# Antibody Fv designs against the Rhipicephalus bursa carboxypeptidase inhibitor

Target, the carboxypeptidase inhibitor from Rhipicephalus bursa: NECVSKGFGCLPQSDCPQEARLSYGGCSTVCCDLSKLTGCKGKGGECNPLDRQCKELQAESASCGKGQKCCVWLH

Starting Fv, numbered sequentially along each chain: VH: QITLKESGPTLVKPTQTLTLTCTFSGFSLSIPGVTYSWIRQPPGKALEWLASIWWDDDKINNPSLKSRLTVTKDTSKNQVVLTMTNMDPVDTATYYCARPSNIGTPGGGVGIWGQGTLVTVSS VL: DIQMTQSPSSLSTSVGDRVTITCRASQDIENELAWYQQKPGKAPKLLIYAADNLESGVASRFSGSGSGTDFTFTISSLQPEDVATYFCQQSIPTGSTFGQGTKLEIK

Modelled complex:
């Protein structure tokens, strides 16, 4: 899709602040400039409970708060 | 438009090493959070996951085949490469590369697939 | 290694019927399961991800449910274009496994 081809990502609206949103098409959600995000979401991850079966990005887990870790997925 | 295309030999002899290249267009392999996977399907049979590589070069291979498989990624060429050693006629299959449709989706599922390439292993 | 047991292996039913296909994982895979449709000579098409989320552009008659070890895929009203083989896939980060497939035909 256009958004990904420009080097950006599709994220839920709640995960992409207004200033990072882009008008490129192809997302069912919103096109987001990940470089304007910090912490876990900026690395393409999602904060999840410590017992979730995921690949943890350990360097980013501190940004998730207590009791959570930063997850990326095998697809 | 994102496209994936598998390339490599279509006929190999038993014991030879297979090298397949997946060439990606329409996006960068450096985008965080994305996995790239190799999956095969023998004619008329089920799909079998072979190996995956994350954007950060972390890797995982199917444990039943792990010593035979090497996966690498060259971001500058937009390529992911599978090497599979000691090919046998049972390895005859269509080989696919694939990636998820969107970044940041929860686990499960690859939505963008190459056309596949049939590799026949026979003497 | 996680085994995925998919049933039935084949199914023949009528246009308009409700179709149900199940997958059982040999261990807890949370919601890390996807469903695919594959037509002859083509790559699989992702229908459902994360057990119950419809992929963009997929018809609403397709749905998924379940978590843990037992998962169900449903076609609410079978259409002629739904003739295909359907697969489930688990993807916890220690590795991925596909079910053996369900061949769906119309009587």
């Amino acid at each position: 899709n256009e958004c990904v081809s420009k080097g950006f990502g599709c994220l839920p609206q709640s995960d992409c602040p207004q200033e990072a949103r882009l008008s490129y098409g192809g997302c069912s959600t919103v096109c987001c400039d990940l470089s304007k995000l910090t912490g876990c979401k900026g690395k393409g991850g999602e904060c999840n409970p410590l017992d979730r079966q995921c690949k943890e990005l350990q360097a980013e887990s501190a940004s998730c708060g207590k009791g959570q870790k930063c997850c990326v997925w095998l697809h | 438009q994102i496209t994936l295309k598998e390339s490599g030999p279509t006929l190999v002899k038993p014991t030879q090493t297979l090298t397949l290249t997946c060439t990606f267009s329409g996006f960068s392999l450096s985008i965080p959070g994305v996995t790239y996977s190799w999956i095969r399907q023998p004619p008329g049979k089920a799909l079998e996951w072979l190996a995956s590589i994350w954007w950060d070069d972390d890797k995982i291979n199917n444990p039943s085949l792990k010593s035979r498989l090497t996966v690498t990624k060259d971001t500058s060429k937009n390529q992911v490469v599978l090497t599979m050693t000691n090919m046998d006629p049972v390895d005859t299959a269509t080989y696919y590369c694939a990636r998820p449709s969107n970044i940041g989706t929860p686990g499960g599922g690859v939505g963008i697939w190459g056309q596949g390439t049939l590799v026949t292993v026979s003497s | 290694d996680i085994q995925m047991t998919q049933s039935p292996s084949s199914l023949s039913t009528s246009v308009g019927d409700r179709v149900t296909i199940t997958c059982r994982a040999s261990q807890d895979i949370e919601n890390e399961l996807a469903w695919y449709q594959q037509k002859p000579g083509k790559a699989p098409k992702l229908l459902i991800y994360a057990a119950d989320n419809l992929e963009s552009g997929v018809a609403s008659r397709f749905s998924g449910s379940g978590s843990g070890t037992d998962f169900t895929f449903t076609i609410s009203s079978l259409q002629p274009e739904d003739v295909a083989t359907y697969f489930c896939q688990q993807s916890i980060p220690t590795g991925s496994t596909f079910g053996q497939g369900t061949k769906l035909e119309i009587k």

All structures and effects on binding described here were computed from predicted models of the interface, and none was measured.

## The light-chain edge and the heavy-chain loops

The first variant, heavy-chain D56Q/D58W with light-chain S91Y/P93L, left predicted binding about unchanged, so the starting design remained the parent. Both salt bridges to target K55 disappeared and the pose shifted. Heavy-chain W58 lay along target K55, E56 and L57, perhaps compensating. Light-chain Y91 lost the serine's hydrogen bond to target H75, while L93 kept the proline's contacts.

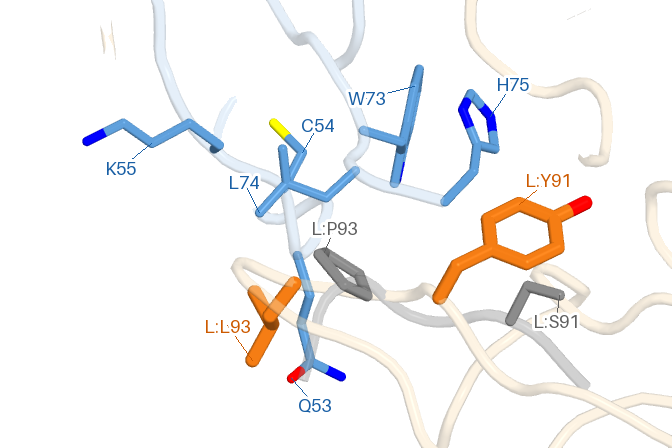
Light-chain P93L/S91Y near target Q53, C54, L74 and H75, with old side chains gray, new ones orange and target residues blue. The close-ups each come from a single predicted structure, whose polar contacts are dashed; the text counts only contacts that most of the models share.

Heavy-chain I31Y/G104F with light-chain E32M/P93I gave a predicted gain and became the parent. Where isoleucine had met only target G7, heavy-chain Y31 added F8, L34 and a hydrogen bond to the G9 backbone. Heavy-chain F104 covered target L11, L34 and G44 through E46, where glycine had only grazed G44. Light-chain M32 stayed against target W73 but gave up the R52 salt bridge, and light-chain I93 traded target Q53 for K55. Burial of nonpolar surface by the two rings plausibly outweighed the lost charge pair.

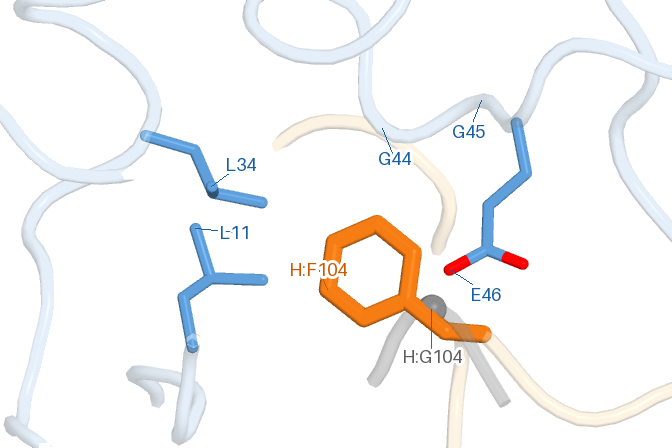
Heavy-chain G104F beside target L11, L34, G44, G45 and E46.

Heavy-chain W55V with light-chain S96Y ranked slightly higher and was carried forward. The smaller valine kept target V72 but released L57. The tyrosine rested against target L74 and H75 and hydrogen-bonded to the backbone of L74, which serine had hardly reached. Heavy-chain Y31 also acquired hydrogen bonds to target D33, L34 and S35, so the small benefit had several possible sources.

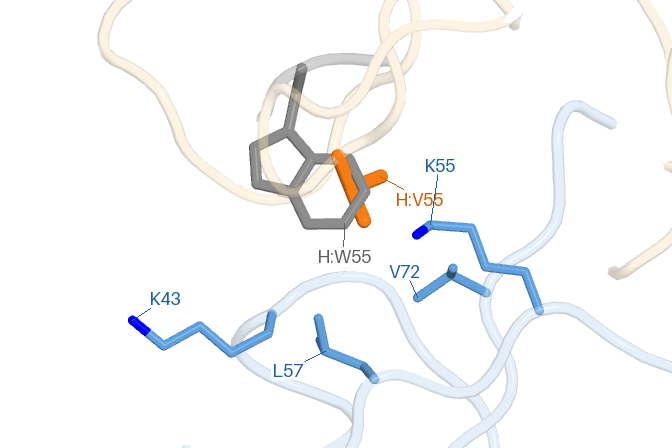
Heavy-chain W55V with target K43, K55, L57 and V72.

Heavy-chain T105V was predicted to be harmless but offered no advantage and was not kept. Both residues bonded to target H75 through their own backbone, which probably made the threonine hydroxyl dispensable.

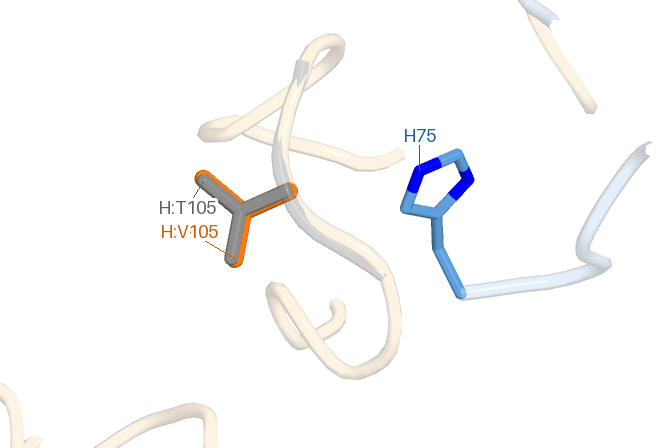
Heavy-chain T105V next to target H75.

Heavy-chain G33V/D56E/I112W with light-chain S91H produced a large predicted loss. In the parent, heavy-chain D56 paired with target K55 and light-chain S91 bonded to the H75 backbone. Every substitution added bulk, so crowding was possible, but the variant could not be placed reliably enough to identify a cause.

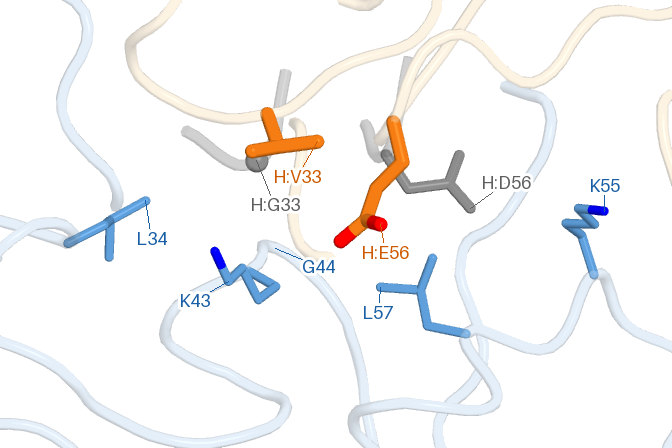
Heavy-chain G33V/D56E with target L34, K43, G44, K55 and L57.

Predicted binding was also sharply reduced by heavy-chain Y31S/G108Y with light-chain E30Y/S56E. Heavy-chain S31 lost the tyrosine's packing and hydrogen bonds, and light-chain Y30 replaced the salt bridge to target R52 with no stable contact. New packing of heavy-chain Y108 against target H75 apparently could not compensate. Light-chain E56 remained beside target N1 without the serine's hydrogen bond.

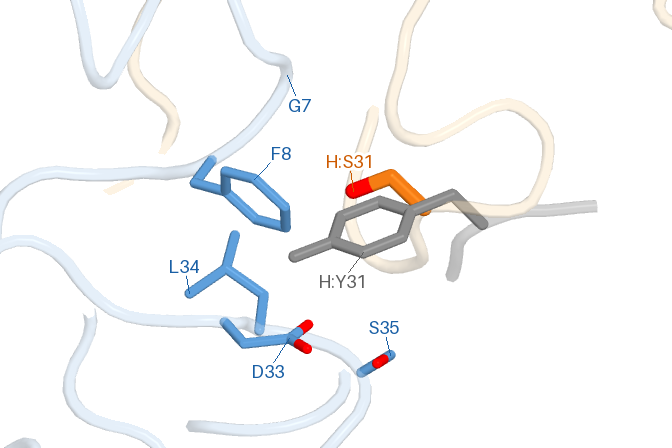
Heavy-chain Y31S near target G7, F8, D33, L34 and S35.

Heavy-chain Y31I/V55W/F104G with light-chain M32F was computed to be unfavorable. Removing the rings at heavy-chain 31 and 104 gave up their packing on target F8, L11, L34 and neighboring residues. Heavy-chain W55 regained target L57 and light-chain F32 reached target R52, but aromatic bulk at those sites seemed a poor replacement.

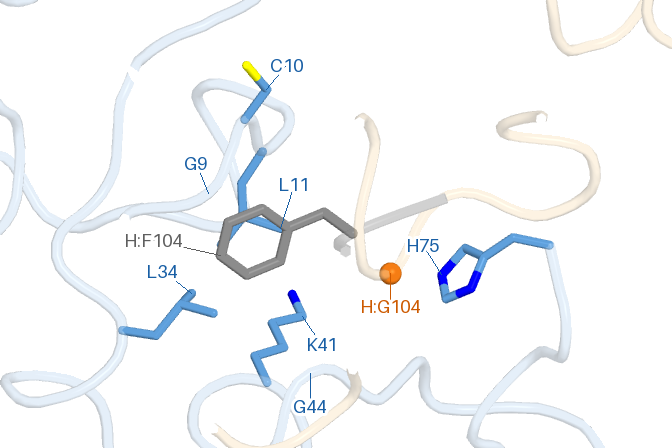
Heavy-chain F104G with target G9, L11, L34, K41 and H75.

Heavy-chain W54F/I103V ranked lower than the parent. The smaller ring at 54 held target K55, V72 and L74 but lost W73. Heavy-chain V103 made a backbone hydrogen bond to target H75 while losing the isoleucine's contacts with F8 and L34. Either loss of reach could have mattered.

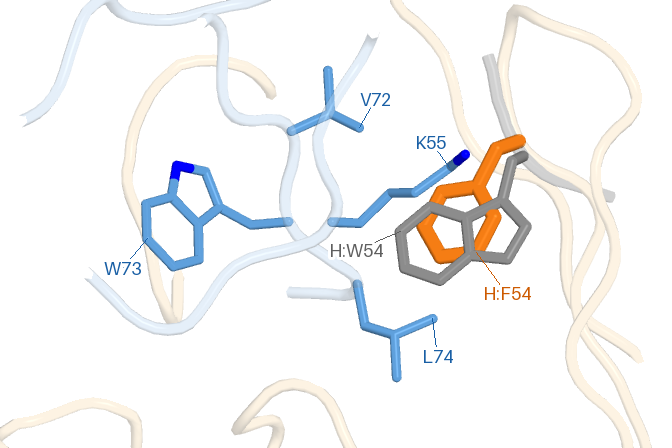
Heavy-chain W54F beside target K55, V72, W73 and L74.

Heavy-chain Y31I/F104G/T105V with light-chain Y96S was predicted to be harmful. Heavy-chain I31 retreated to target G7, heavy-chain G104 made only glancing contacts, and light-chain S96 lost its hold on target L74 and H75. The pose shifted, and heavy-chain V105 picked up target P12. Because T105V alone had been neutral, the missing rings were the likelier cause.

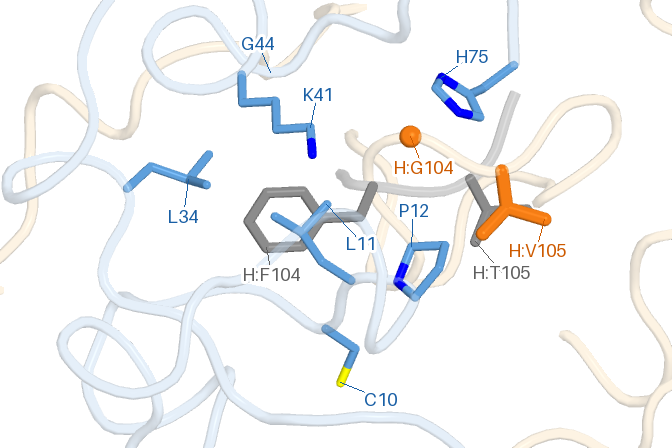
Heavy-chain F104G/T105V near target L11, P12, L34, G44 and H75.

## Around the target's C-terminal tail and L34 patch

Light-chain I92T alone improved predicted binding and became the new parent. Its own contacts did not explain this: isoleucine had brushed target W73, and threonine only brushed L74. Elsewhere, heavy-chain T35 gained a hydrogen bond to the target L74 backbone, and heavy-chain S52 and V55 met target L74 and L57, respectively. The effect may have been indirect, through the seating of nearby loops.

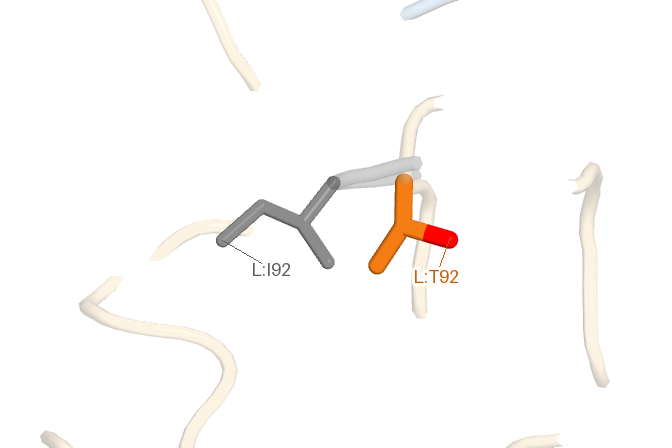
Light-chain I92T, with no target residue close enough to be drawn.

The single substitution heavy-chain Y31I caused a large predicted loss. Tyrosine had packed against target F8, L34 and S35 and hydrogen-bonded to D33 and the backbones of L34 and S35, whereas isoleucine met only G7. This variant isolated position 31 and suggested that the site rewarded a long aromatic side chain with a polar tip.

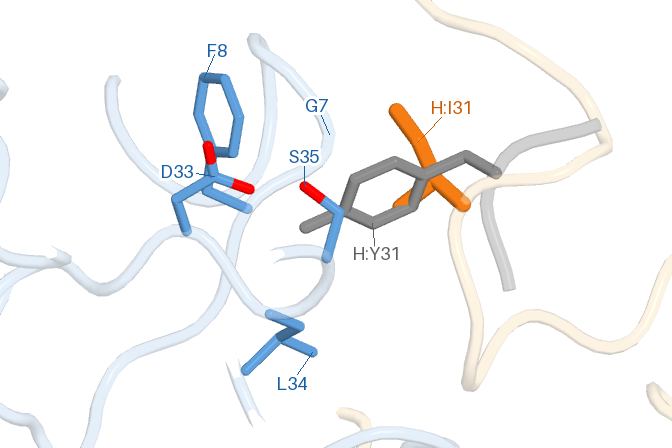
Heavy-chain Y31I with target G7, F8, D33, L34 and S35.

Heavy-chain S52Y/I112L ranked lower. Tyrosine contacted target L74 just as serine had, and leucine lost a faint contact with target V4. Heavy-chain I2 also came away from target S5 and G7, so extra bulk near the tail may have disturbed the other side of the interface.

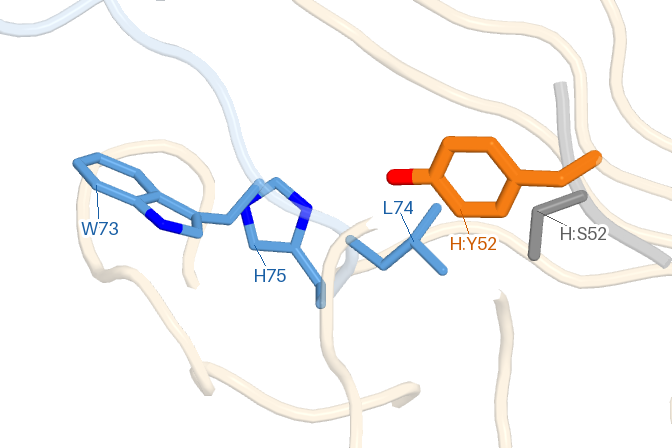
Heavy-chain S52Y near target W73, L74 and H75.

Predicted binding was reduced with heavy-chain T35S/T105G, although both positions kept their hydrogen bonds. Serine lacked the threonine methyl and no longer packed against target L74, while glycine may have loosened CDR-H3. Their effects were not separated.

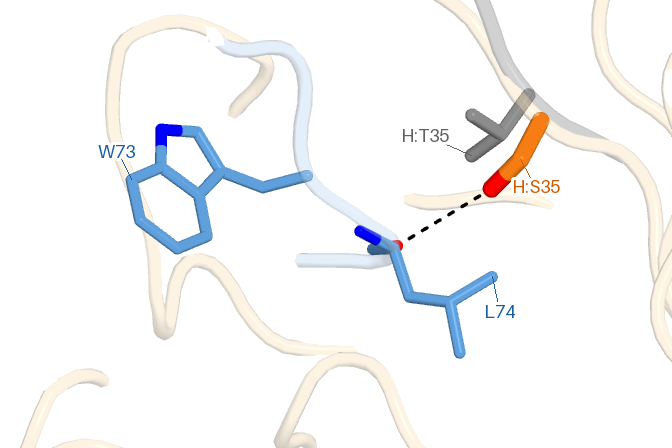
Heavy-chain T35S beside target W73 and L74.

## The K55 face and the CDR3 loops

Heavy-chain W54Y/D58R/N102Y/P106F was computed to be strongly unfavorable. No dependable pose emerged, leaving only the parent's contacts as clues. Heavy-chain W54 and P106 had both touched target W73, and heavy-chain D58 had paired with target K55. Disrupted packing or repulsion between arginine and lysine could have contributed.

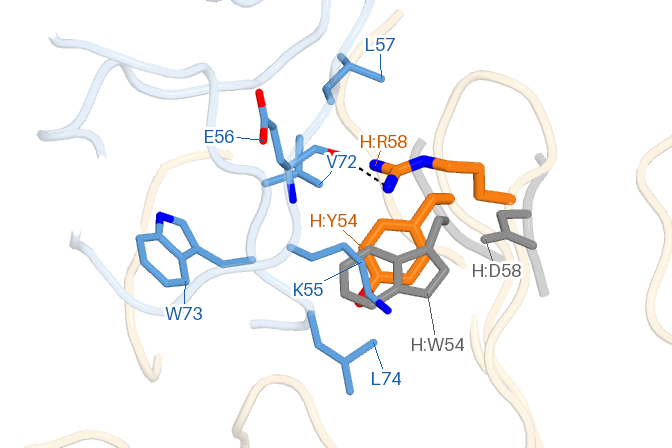
Heavy-chain W54Y/D58R with target K55, L57, V72, W73 and L74.

Heavy-chain D56Q/T105H ranked level with the parent, which was retained. Glutamine kept its contact with target L57 but lost the K55 salt bridge, and histidine preserved the backbone hydrogen bond to target H75. As in the first variant, the charge at heavy-chain 56 appeared expendable.

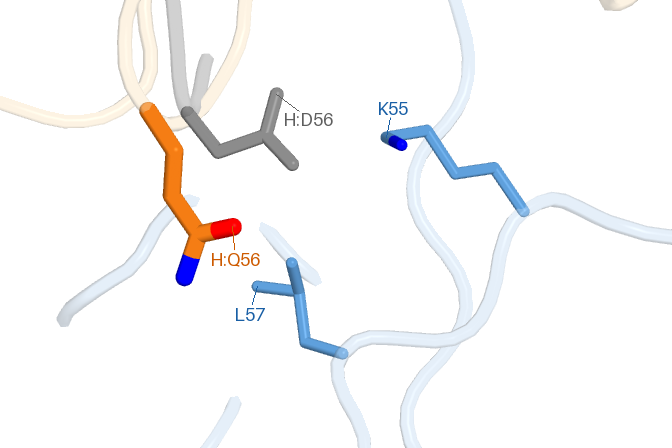
Heavy-chain D56Q next to target K55 and L57.

Heavy-chain F104V/V110S with light-chain Q89Y/I93V brought a predicted loss. Heavy-chain V104 retained target L11 and L34 but could not span G9, C32 and L37 as the ring had, and light-chain V93 lost target K55. Heavy-chain 110 stayed peripheral. A new hydrogen bond from light-chain Y89 to the target H75 backbone apparently did not offset the thinner packing.

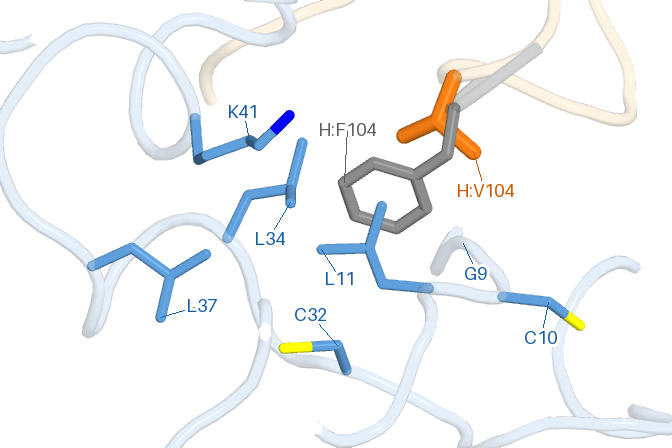
Heavy-chain F104V among target G9, L11, C32, L34 and L37.

Heavy-chain T35E with light-chain Y96S was predicted to be harmful. Glutamate exchanged the hydrogen bond to target L74 for bonds to H75, while serine gave up the tyrosine's grip on both residues. The missing ring, the cost of burying a carboxylate, or both could have been responsible.

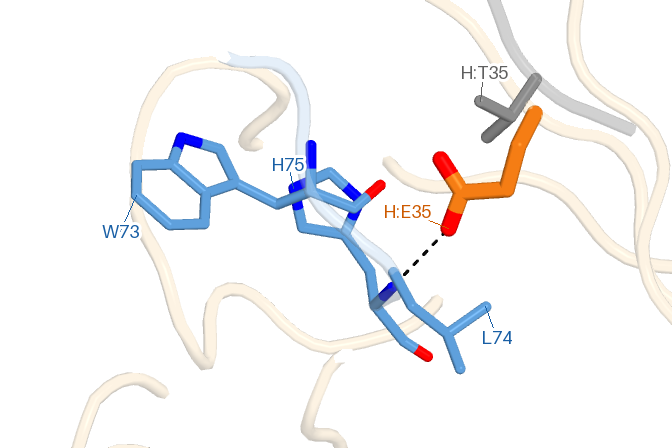
Heavy-chain T35E near target W73, L74 and H75.

## The whole interface

The best design carried heavy-chain I31Y/W55V/G104F and light-chain E32M/I92T/P93I/S96Y. It ranked far higher than the start, and its interface was predicted with moderate confidence.

Its sequence: VH: QITLKESGPTLVKPTQTLTLTCTFSGFSLSYPGVTYSWIRQPPGKALEWLASIWVDDDKINNPSLKSRLTVTKDTSKNQVVLTMTNMDPVDTATYYCARPSNIFTPGGGVGIWGQGTLVTVSS VL: DIQMTQSPSSLSTSVGDRVTITCRASQDIENMLAWYQQKPGKAPKLLIYAADNLESGVASRFSGSGSGTDFTFTISSLQPEDVATYFCQQSTITGYTFGQGTKLEIK

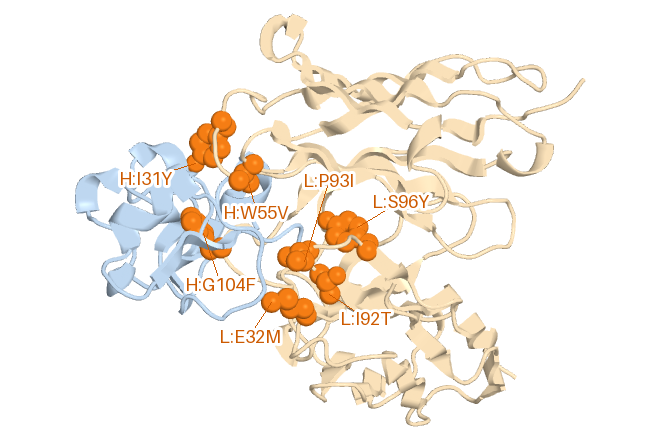
The final complex, with the target pale blue, the binder pale orange and side chains that differ from the start as orange spheres.

The predictions favored aromatic coverage of the target's L34 patch. Tyrosine at heavy-chain 31 had the clearest support, combining packing with hydrogen bonds around target D33 through S35. Phenylalanine at heavy-chain 104, over target L11 and L34, and tyrosine at light-chain 96, against target L74 and H75, also appeared preferred, though neither was tested alone. Around the tail, the models favored threonine at light-chain 92 and, less certainly, retaining heavy-chain T35, S52 and W54.

Heavy-chain 105, which bonded through its backbone, tolerated valine or histidine, and the salt bridges to target K55 seemed replaceable. The predictions argued against shrinking the rings at heavy-chain 31, 54 and 104 or light-chain 96. They also disfavored the combinations that enlarged heavy-chain G33 or S52 or placed a positive charge opposite target K55.